Scientist: The target is a DUF7668 domain-containing protein from Gammaproteobacteria.

Target sequence: MNSEIKLLLKNLVLLIVGSRYAEIVNRGENGRLSASEMEDAINDYPGVITIPPDTAYDTAYVYDIYDNNTEARKIEFDLWYDDEVSDLTLSVDVHKDEKGDFVITIDDIHVL

Starting minibinder: SEREAFEDLMDQIEELIYLVRRRGMPPEFARRKVKFMLRYLAALSPEHQEIAREKIEEYERAIREAEEEEARR

Structure prediction before any mutation:
Amino acid sequence: MNSEIKLLLKNLVLLIVGSRYAEIVNRGENGRLSASEMEDAINDYPGVITIPPDTAYDTAYVYDIYDNNTEARKIEFDLWYDDEVSDLTLSVDVHKDEKGDFVITIDDIHVL
Amino acid sequence: SEREAFEDLMDQIEELIYLVRRRGMPPEFARRKVKFMLRYLAALSPEHQEIAREKIEEYERAIREAEEEEARR
């Protein structure tokens, strides 16, 4: 995984773990989910969400989106509850903006 | 309902088999899903458990094939 993309994903996950959903929205990273939808997805799953180990990011599922000329990727990252990996998956889209900077947005938080 | 849970599990496993075989899902990512599949299976009727178990075995075969391909280069 590209180191810039890993940093974006890690920062987003840390905001989720800290229940900072309004900040995710303020950063424009919430995508199609509202703050309350993110909160409900996290809180409806049994257990307590916890910070993943750094090595968890190296095992994420990364794949290309084929529908245009952007360098768009989708990442499936399993969130951690009670210091264990869960099947609650954070699905995100990553693409480059006009300046060439990576932008991350949430597509879904769901059991994959 | 129990039937809906069975159908959801079967659909989930089929999608994951496709991702492992055709869309480059890493075997380590895929293997983590098996324990959750077994938990969902345990809540089903005995008849549906047998069917789902066979599908999970197919998923495990897909994972082993992917691991073997990684090892071969």

Colleague: All structures here are predicted, and every verdict on binding is computed from them rather than measured.

Scientist: What does E28A/Y40F do in the first trial?

Colleague: It is expected to reduce affinity. In the binder's second helix, Tyr40 hydrogen-bonds to the target's Asp87 and rests against its Val111. Phenylalanine lacks the hydroxyl and keeps neither contact. Binder Glu28 only grazed target Thr59, so position 40 is the likelier cause, though the mutations aren't separated.

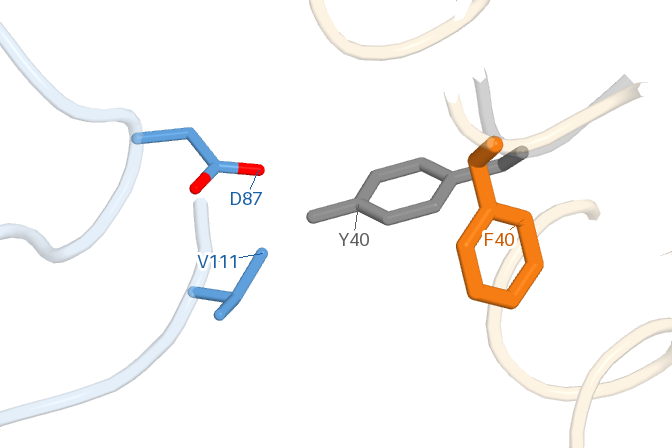
Y40F beside target Asp87 and Val111, with the old side chain gray, the new one orange and target residues blue. Throughout, dashed lines are the polar contacts of just the one model drawn; the description keeps to bonds found in a majority of the models.

Scientist: And R23L/F29I?

Colleague: A large predicted loss. Binder Phe29, in the second helix, spans the target's Tyr61, Glu76, Asp78 and Leu112, whereas the smaller, branched isoleucine reaches only Thr59 and Tyr61. In the binder's loop, Leu23 touches target Tyr63 but gives up Arg23's backbone hydrogen bond to Tyr61. Hydrogen bonds from binder Gln12, Arg32 and Lys33 also go, suggesting a wider disturbance.

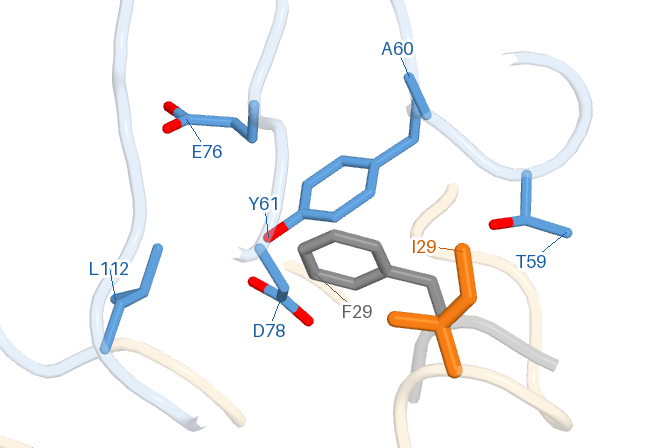
F29I among target Thr59, Tyr61, Glu76, Asp78 and Leu112.

Scientist: What about R23Q/Y40F?

Colleague: That is expected to reduce affinity sharply. The binder can't be placed reliably, so there are no new contacts to read. The mutations alter residues that hydrogen-bonded to target Tyr61 and Asp87, and disturbing both may be too much.

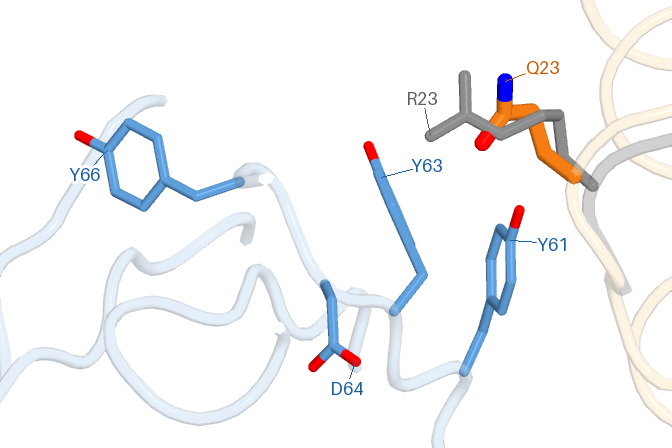
R23Q near target Tyr61, Tyr63, Asp64 and Tyr66.

Scientist: How does K35N/F36T fare?

Colleague: Predicted affinity is about unchanged, so the starting design remains the running best. In the second helix, binder Phe36 lay against target Ser86 and Asp87. Thr36 hydrogen-bonds to Asp87 and touches Val111 and Leu112, while Asn35 drops a marginal contact with Val85. Target Leu112 gains binder Met37 and Tyr40 as partners but loses Leu16, Phe29 and Gln12's hydrogen bond. It looks like an even trade.

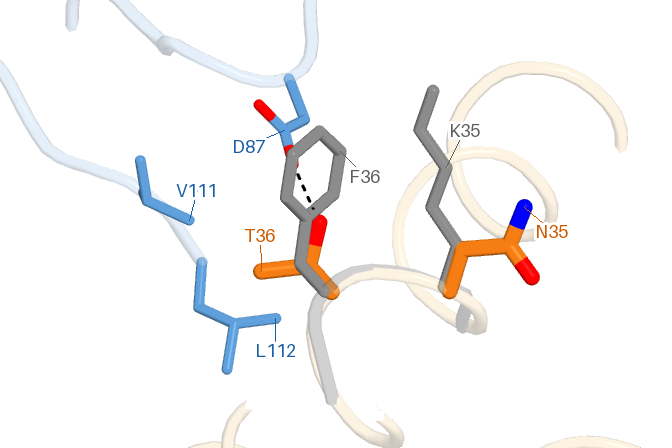
K35N/F36T near target Asp87, Val111 and Leu112, with the old binder laid onto the new pose.

Scientist: And R23L/E28Y?

Colleague: No real predicted gain or loss. Binder Leu23 keeps the hydrogen bond to target Tyr61, which uses the backbone and so needn't depend on arginine. Binder Tyr28 settles against target Thr59, while Phe29 slips off target Leu112. Leucine being tolerated here points toward F29I in the earlier loss, although Tyr28 could be compensating.

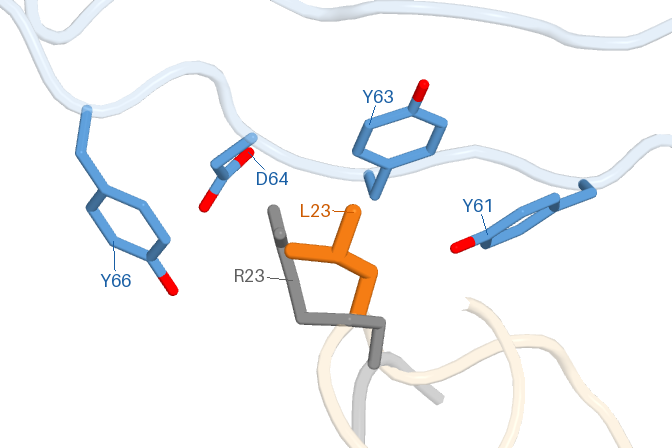
R23L near target Tyr61, Tyr63, Asp64 and Tyr66.

Scientist: What happens with F29H/Y40R?

Colleague: This pair is expected to enhance affinity, and it becomes the running best. Binder Arg40 turns the hydrogen bond with target Asp87 into a salt bridge and still lies against Val111. Binder His29 covers less than phenylalanine did, but stays on target Tyr61 and hydrogen-bonds to the backbone of Thr59, which isoleucine's side chain cannot do. The binder's first helix adds contacts with target Tyr63 and Leu112, although Arg32 loses its hold, including a salt bridge to target Asp78. Both new side chains plausibly suit this polar, acidic surface, but neither can be credited alone.

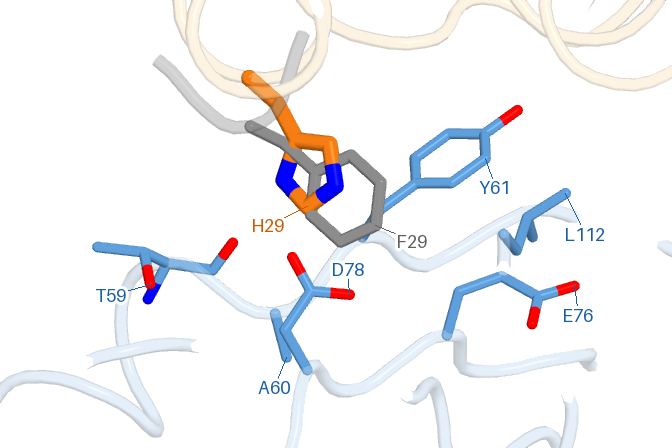
F29H among target Thr59, Tyr61, Glu76, Asp78 and Leu112.

Scientist: Building on that, what does L44V/E60L do?

Colleague: It gives a predicted gain, so both mutations join F29H/Y40R in the running best. Binder position 44 is in a loop and 60 is in the third helix, and neither makes steady target contact before or after. Elsewhere, binder Gln12 gains a hydrogen bond to target Asp87 and contact with Val111, and binder Leu19 reaches target Leu112. The helices may sit a little differently, but the contacts don't explain why.

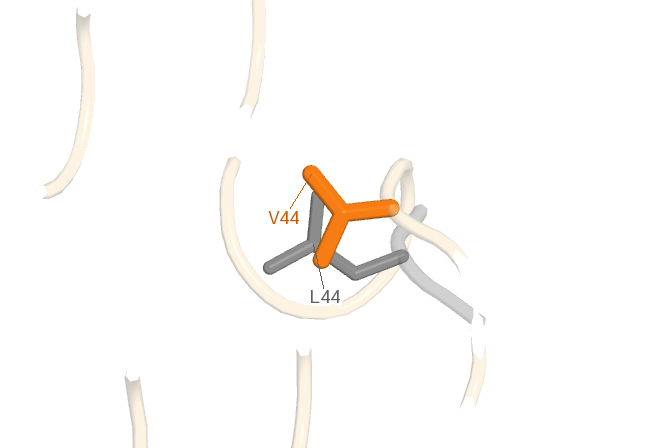
L44V, with no target residue close enough to be drawn.

Scientist: How about E15L/R40N?

Colleague: Affinity is expected to fall. In the binder's first helix, Leu15 keeps contact with target Leu112 and removes a negative charge near target Glu76, which ought to help. But binder Asn40 only hydrogen-bonds to target Asp87 and no longer reaches Val111. Binder Arg39 takes over the salt bridge and bonds to target Tyr45, while Gln12 loses its bond to Asp87. Position 40 may need more reach than asparagine offers.

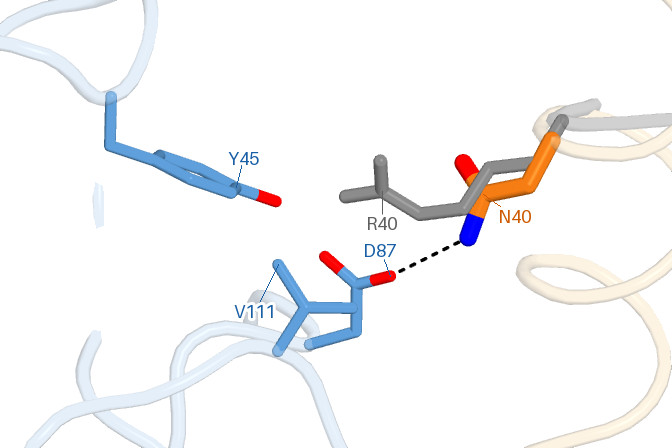
R40N near target Tyr45, Asp87 and Val111.

Scientist: And L16E/R23E?

Colleague: The predicted loss is large, and no dependable pose emerges. Binder Leu16, in the first helix, sat against target Leu112. In the running best, Arg23 touches target Tyr63 and hydrogen-bonds to Tyr61 and the backbone of Ile65. Glutamates would put charge at a hydrophobic contact and near the target's Asp64 and Asp67, and either could be costly.

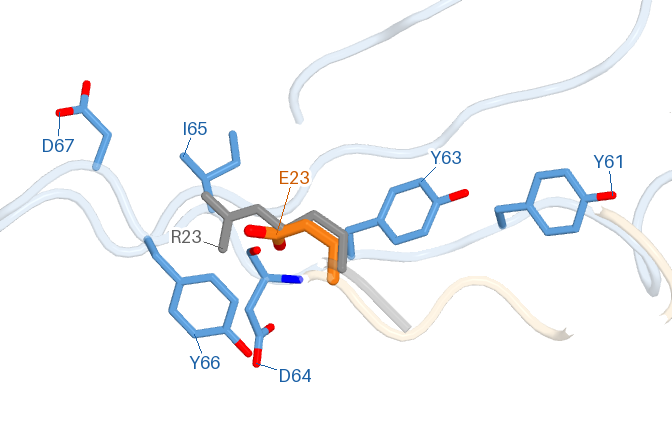
R23E near target Tyr61, Tyr63, Asp64, Ile65 and Asp67.

Scientist: What does Q12K/L16A give?

Colleague: It is expected to reduce affinity greatly, and the binder's placement becomes uncertain. Its Gln12 bonded to target Asp87 while touching Val111 and Leu112. Lysine might in principle pair with Asp87, but it replaces that amide, and Ala16 is probably too short to cover target Leu112.

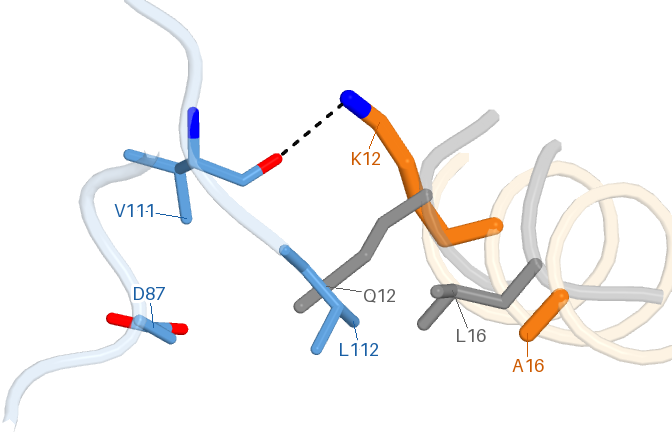
Q12K/L16A near target Asp87, Val111 and Leu112.

Scientist: What of L19M/M25V?

Colleague: A predicted loss. Met19, in the binder's first helix, keeps target Tyr63 and Leu112 but exchanges Tyr61 for Glu76, a poorer match for a nonpolar side chain. In the binder's loop, Val25 still touches Tyr61 but lacks Met25's backbone hydrogen bond to it. Both mutations loosen the hold on that target tyrosine, which may explain the result.

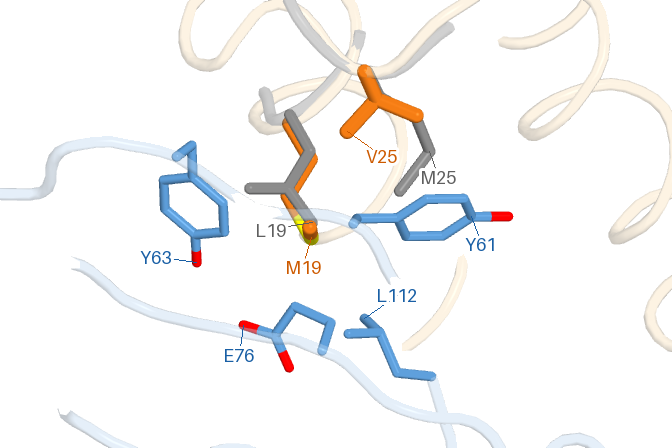
L19M/M25V among target Tyr61, Tyr63, Glu76 and Leu112.

Scientist: How does E15F/L16Y turn out?

Colleague: Predicted affinity drops steeply, with no trustworthy model of the complex. Binder Glu15 and Leu16 both touched target Leu112, and adjacent aromatic rings may crowd it. Along with the glutamate and alanine variants, this suggests that position 16 needs a hydrophobic side chain of about leucine's size.

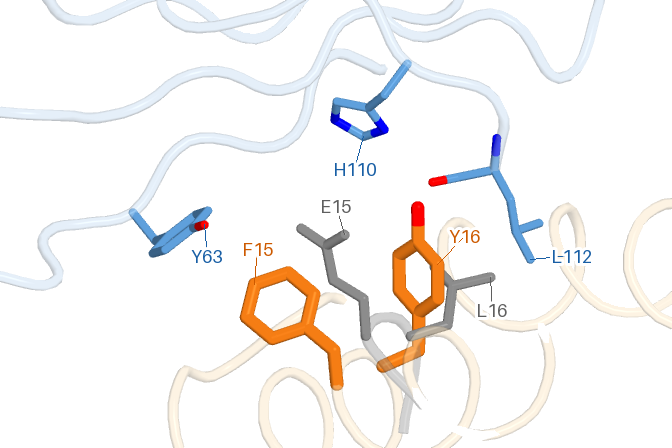
E15F/L16Y near target Tyr63, His110 and Leu112.

Scientist: And L16K/F36Y?

Colleague: A large loss is predicted, and the pose is unresolved. Binder Lys16 would bring a charge to target Leu112, while Tyr36 adds a hydroxyl to a ring that lay against target Val85, Ser86 and Asp87. Every replacement of Leu16 has accompanied a large predicted loss, so I suspect it more, though it never changes alone.

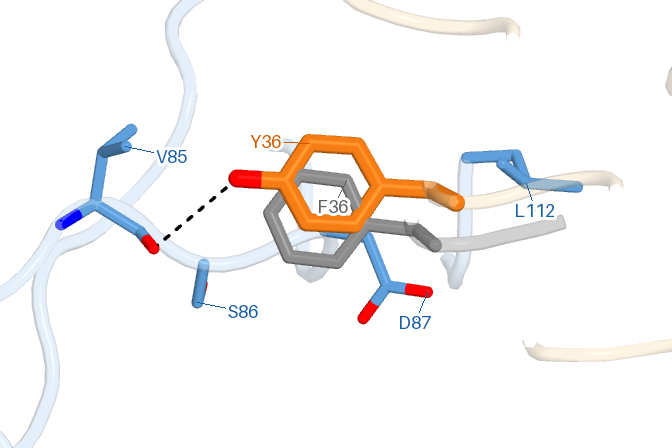
F36Y near target Val85, Ser86, Asp87 and Leu112.

Scientist: What about E15S/K33L?

Colleague: This is expected to reduce affinity severely, leaving no credible bound arrangement. Lys33, in the binder's second helix, formed a salt bridge with target Asp78, touched Leu112 and hydrogen-bonded to its backbone. Leucine's side chain can supply neither polar interaction. Binder Ser15 may also be too short to reach target Leu112.

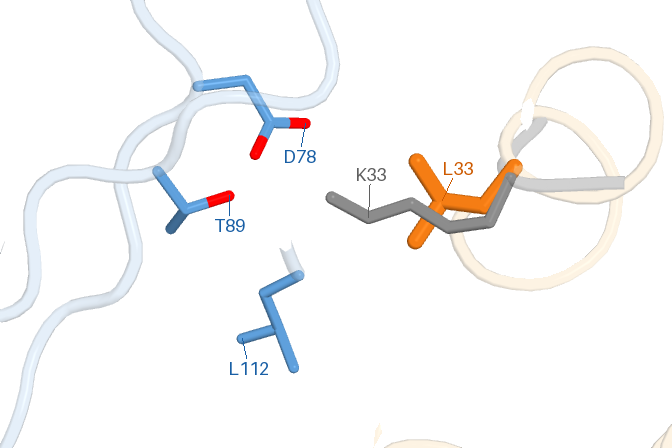
K33L near target Asp78, Thr89 and Leu112, with the variant laid onto the earlier design's pose.

Scientist: What does E15I/R32V do?

Colleague: It brings a large predicted loss. Binder Ile15 still touches target Leu112, and Val32 gives up only a glancing contact with Thr59. Binder His29 gains a hydrogen bond to target Asp78, but Gln12 leaves target Asp87 and Val111, and Leu19 leaves Leu112. Beta-branched residues are less favorable in helices and might shift them, but the contacts only partly account for so large a drop.

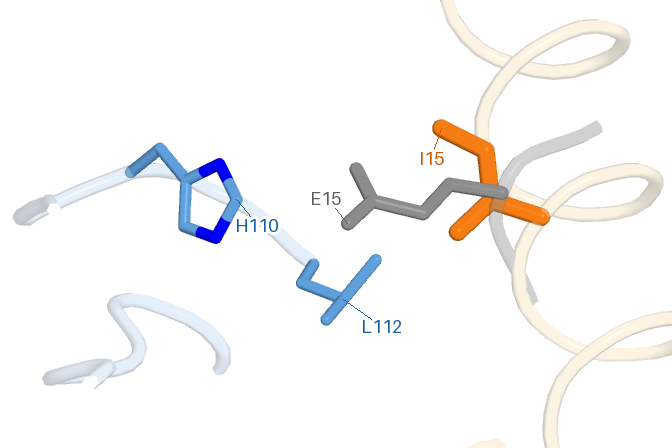
E15I near target His110 and Leu112.

Scientist: And Q12Y/M25W?

Colleague: Affinity is expected to be much reduced, and the binder finds no convincing position. Its Gln12 fitted against target Asp87, Val111 and Leu112, and its Met25 against Tyr61. Bulky rings may not fit at either end of the interface, though I can't tell which matters more.

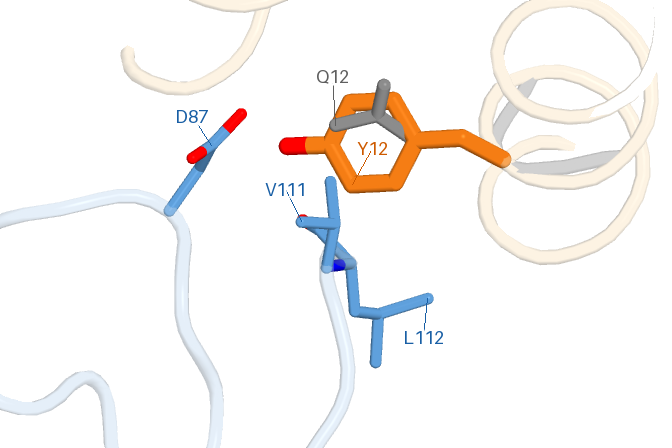
Q12Y near target Asp87, Val111 and Leu112, with the variant laid onto the earlier design's pose.

Scientist: How does E15F/F36P fare?

Colleague: The predicted loss is large, with no reliable complex to inspect. Proline removes the binder ring that covered target Val85, Ser86 and Asp87, and probably distorts the second helix. Binder Phe15 appeared in another large predicted loss, so it may contribute too.

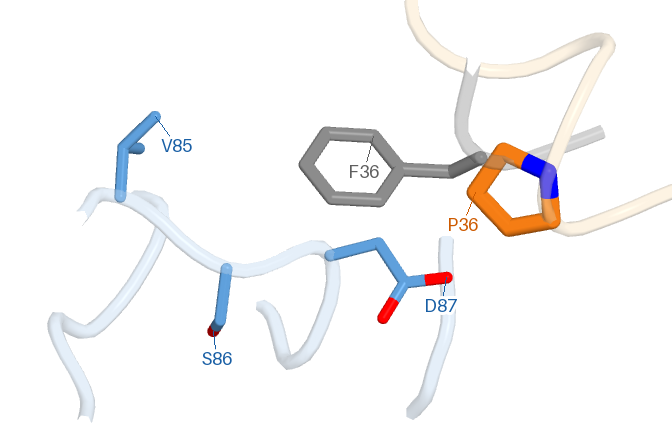
F36P near target Val85, Ser86 and Asp87.

Scientist: Which design is best overall?

Colleague: The one carrying F29H/Y40R/L44V/E60L. It shows a large predicted gain over the start, and its interface is modelled with confidence.

Its sequence is: SEREAFEDLMDQIEELIYLVRRRGMPPEHARRKVKFMLRRLAAVSPEHQEIAREKIEEYLRAIREAEEEEARR

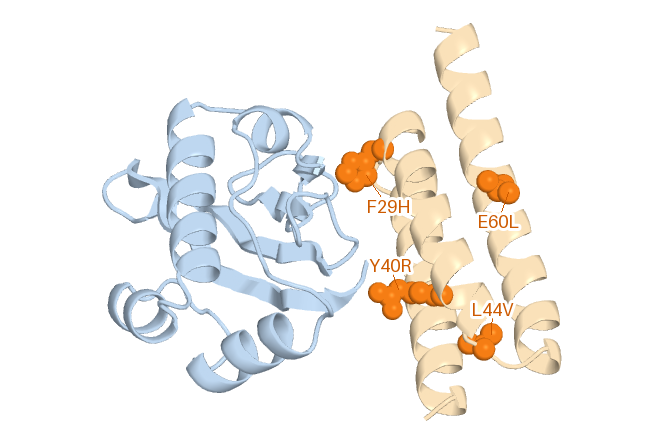
The final complex, with the target pale blue, the binder pale orange and side chains that differ from the start as orange spheres.

Scientist: So what does this target want from a binder?

Colleague: The predictions favor nonpolar contact with the target's Leu112, Tyr61 and Tyr63, alongside positive partners for its Asp78 and Asp87. On the binder, that means leucines at 16 and 19, Met25 and Pro26 against the target's Tyr61, Lys33 for its Asp78, and Arg40 and Gln12 for its Asp87 and Val111.

Binder Arg23 holds the target's tyrosine region and Phe36 covers its Val85 to Asp87 loop, though leucine and threonine, respectively, are tolerated in the starting design. His29, Val44 and Leu60 arrive with predicted gains, but paired mutations leave individual contributions uncertain.

The predictions argue against charged, tiny or aromatic side chains at binder position 16, uncharged replacements at 33, phenylalanine or asparagine at 40, and proline at 36. They also disfavor isoleucine at 29, glutamine or glutamate at 23, and the tested replacements of Gln12 and Met25. Even binder Glu15 seems best kept, since every variant that removes its like charge near target Glu76 is a predicted loss.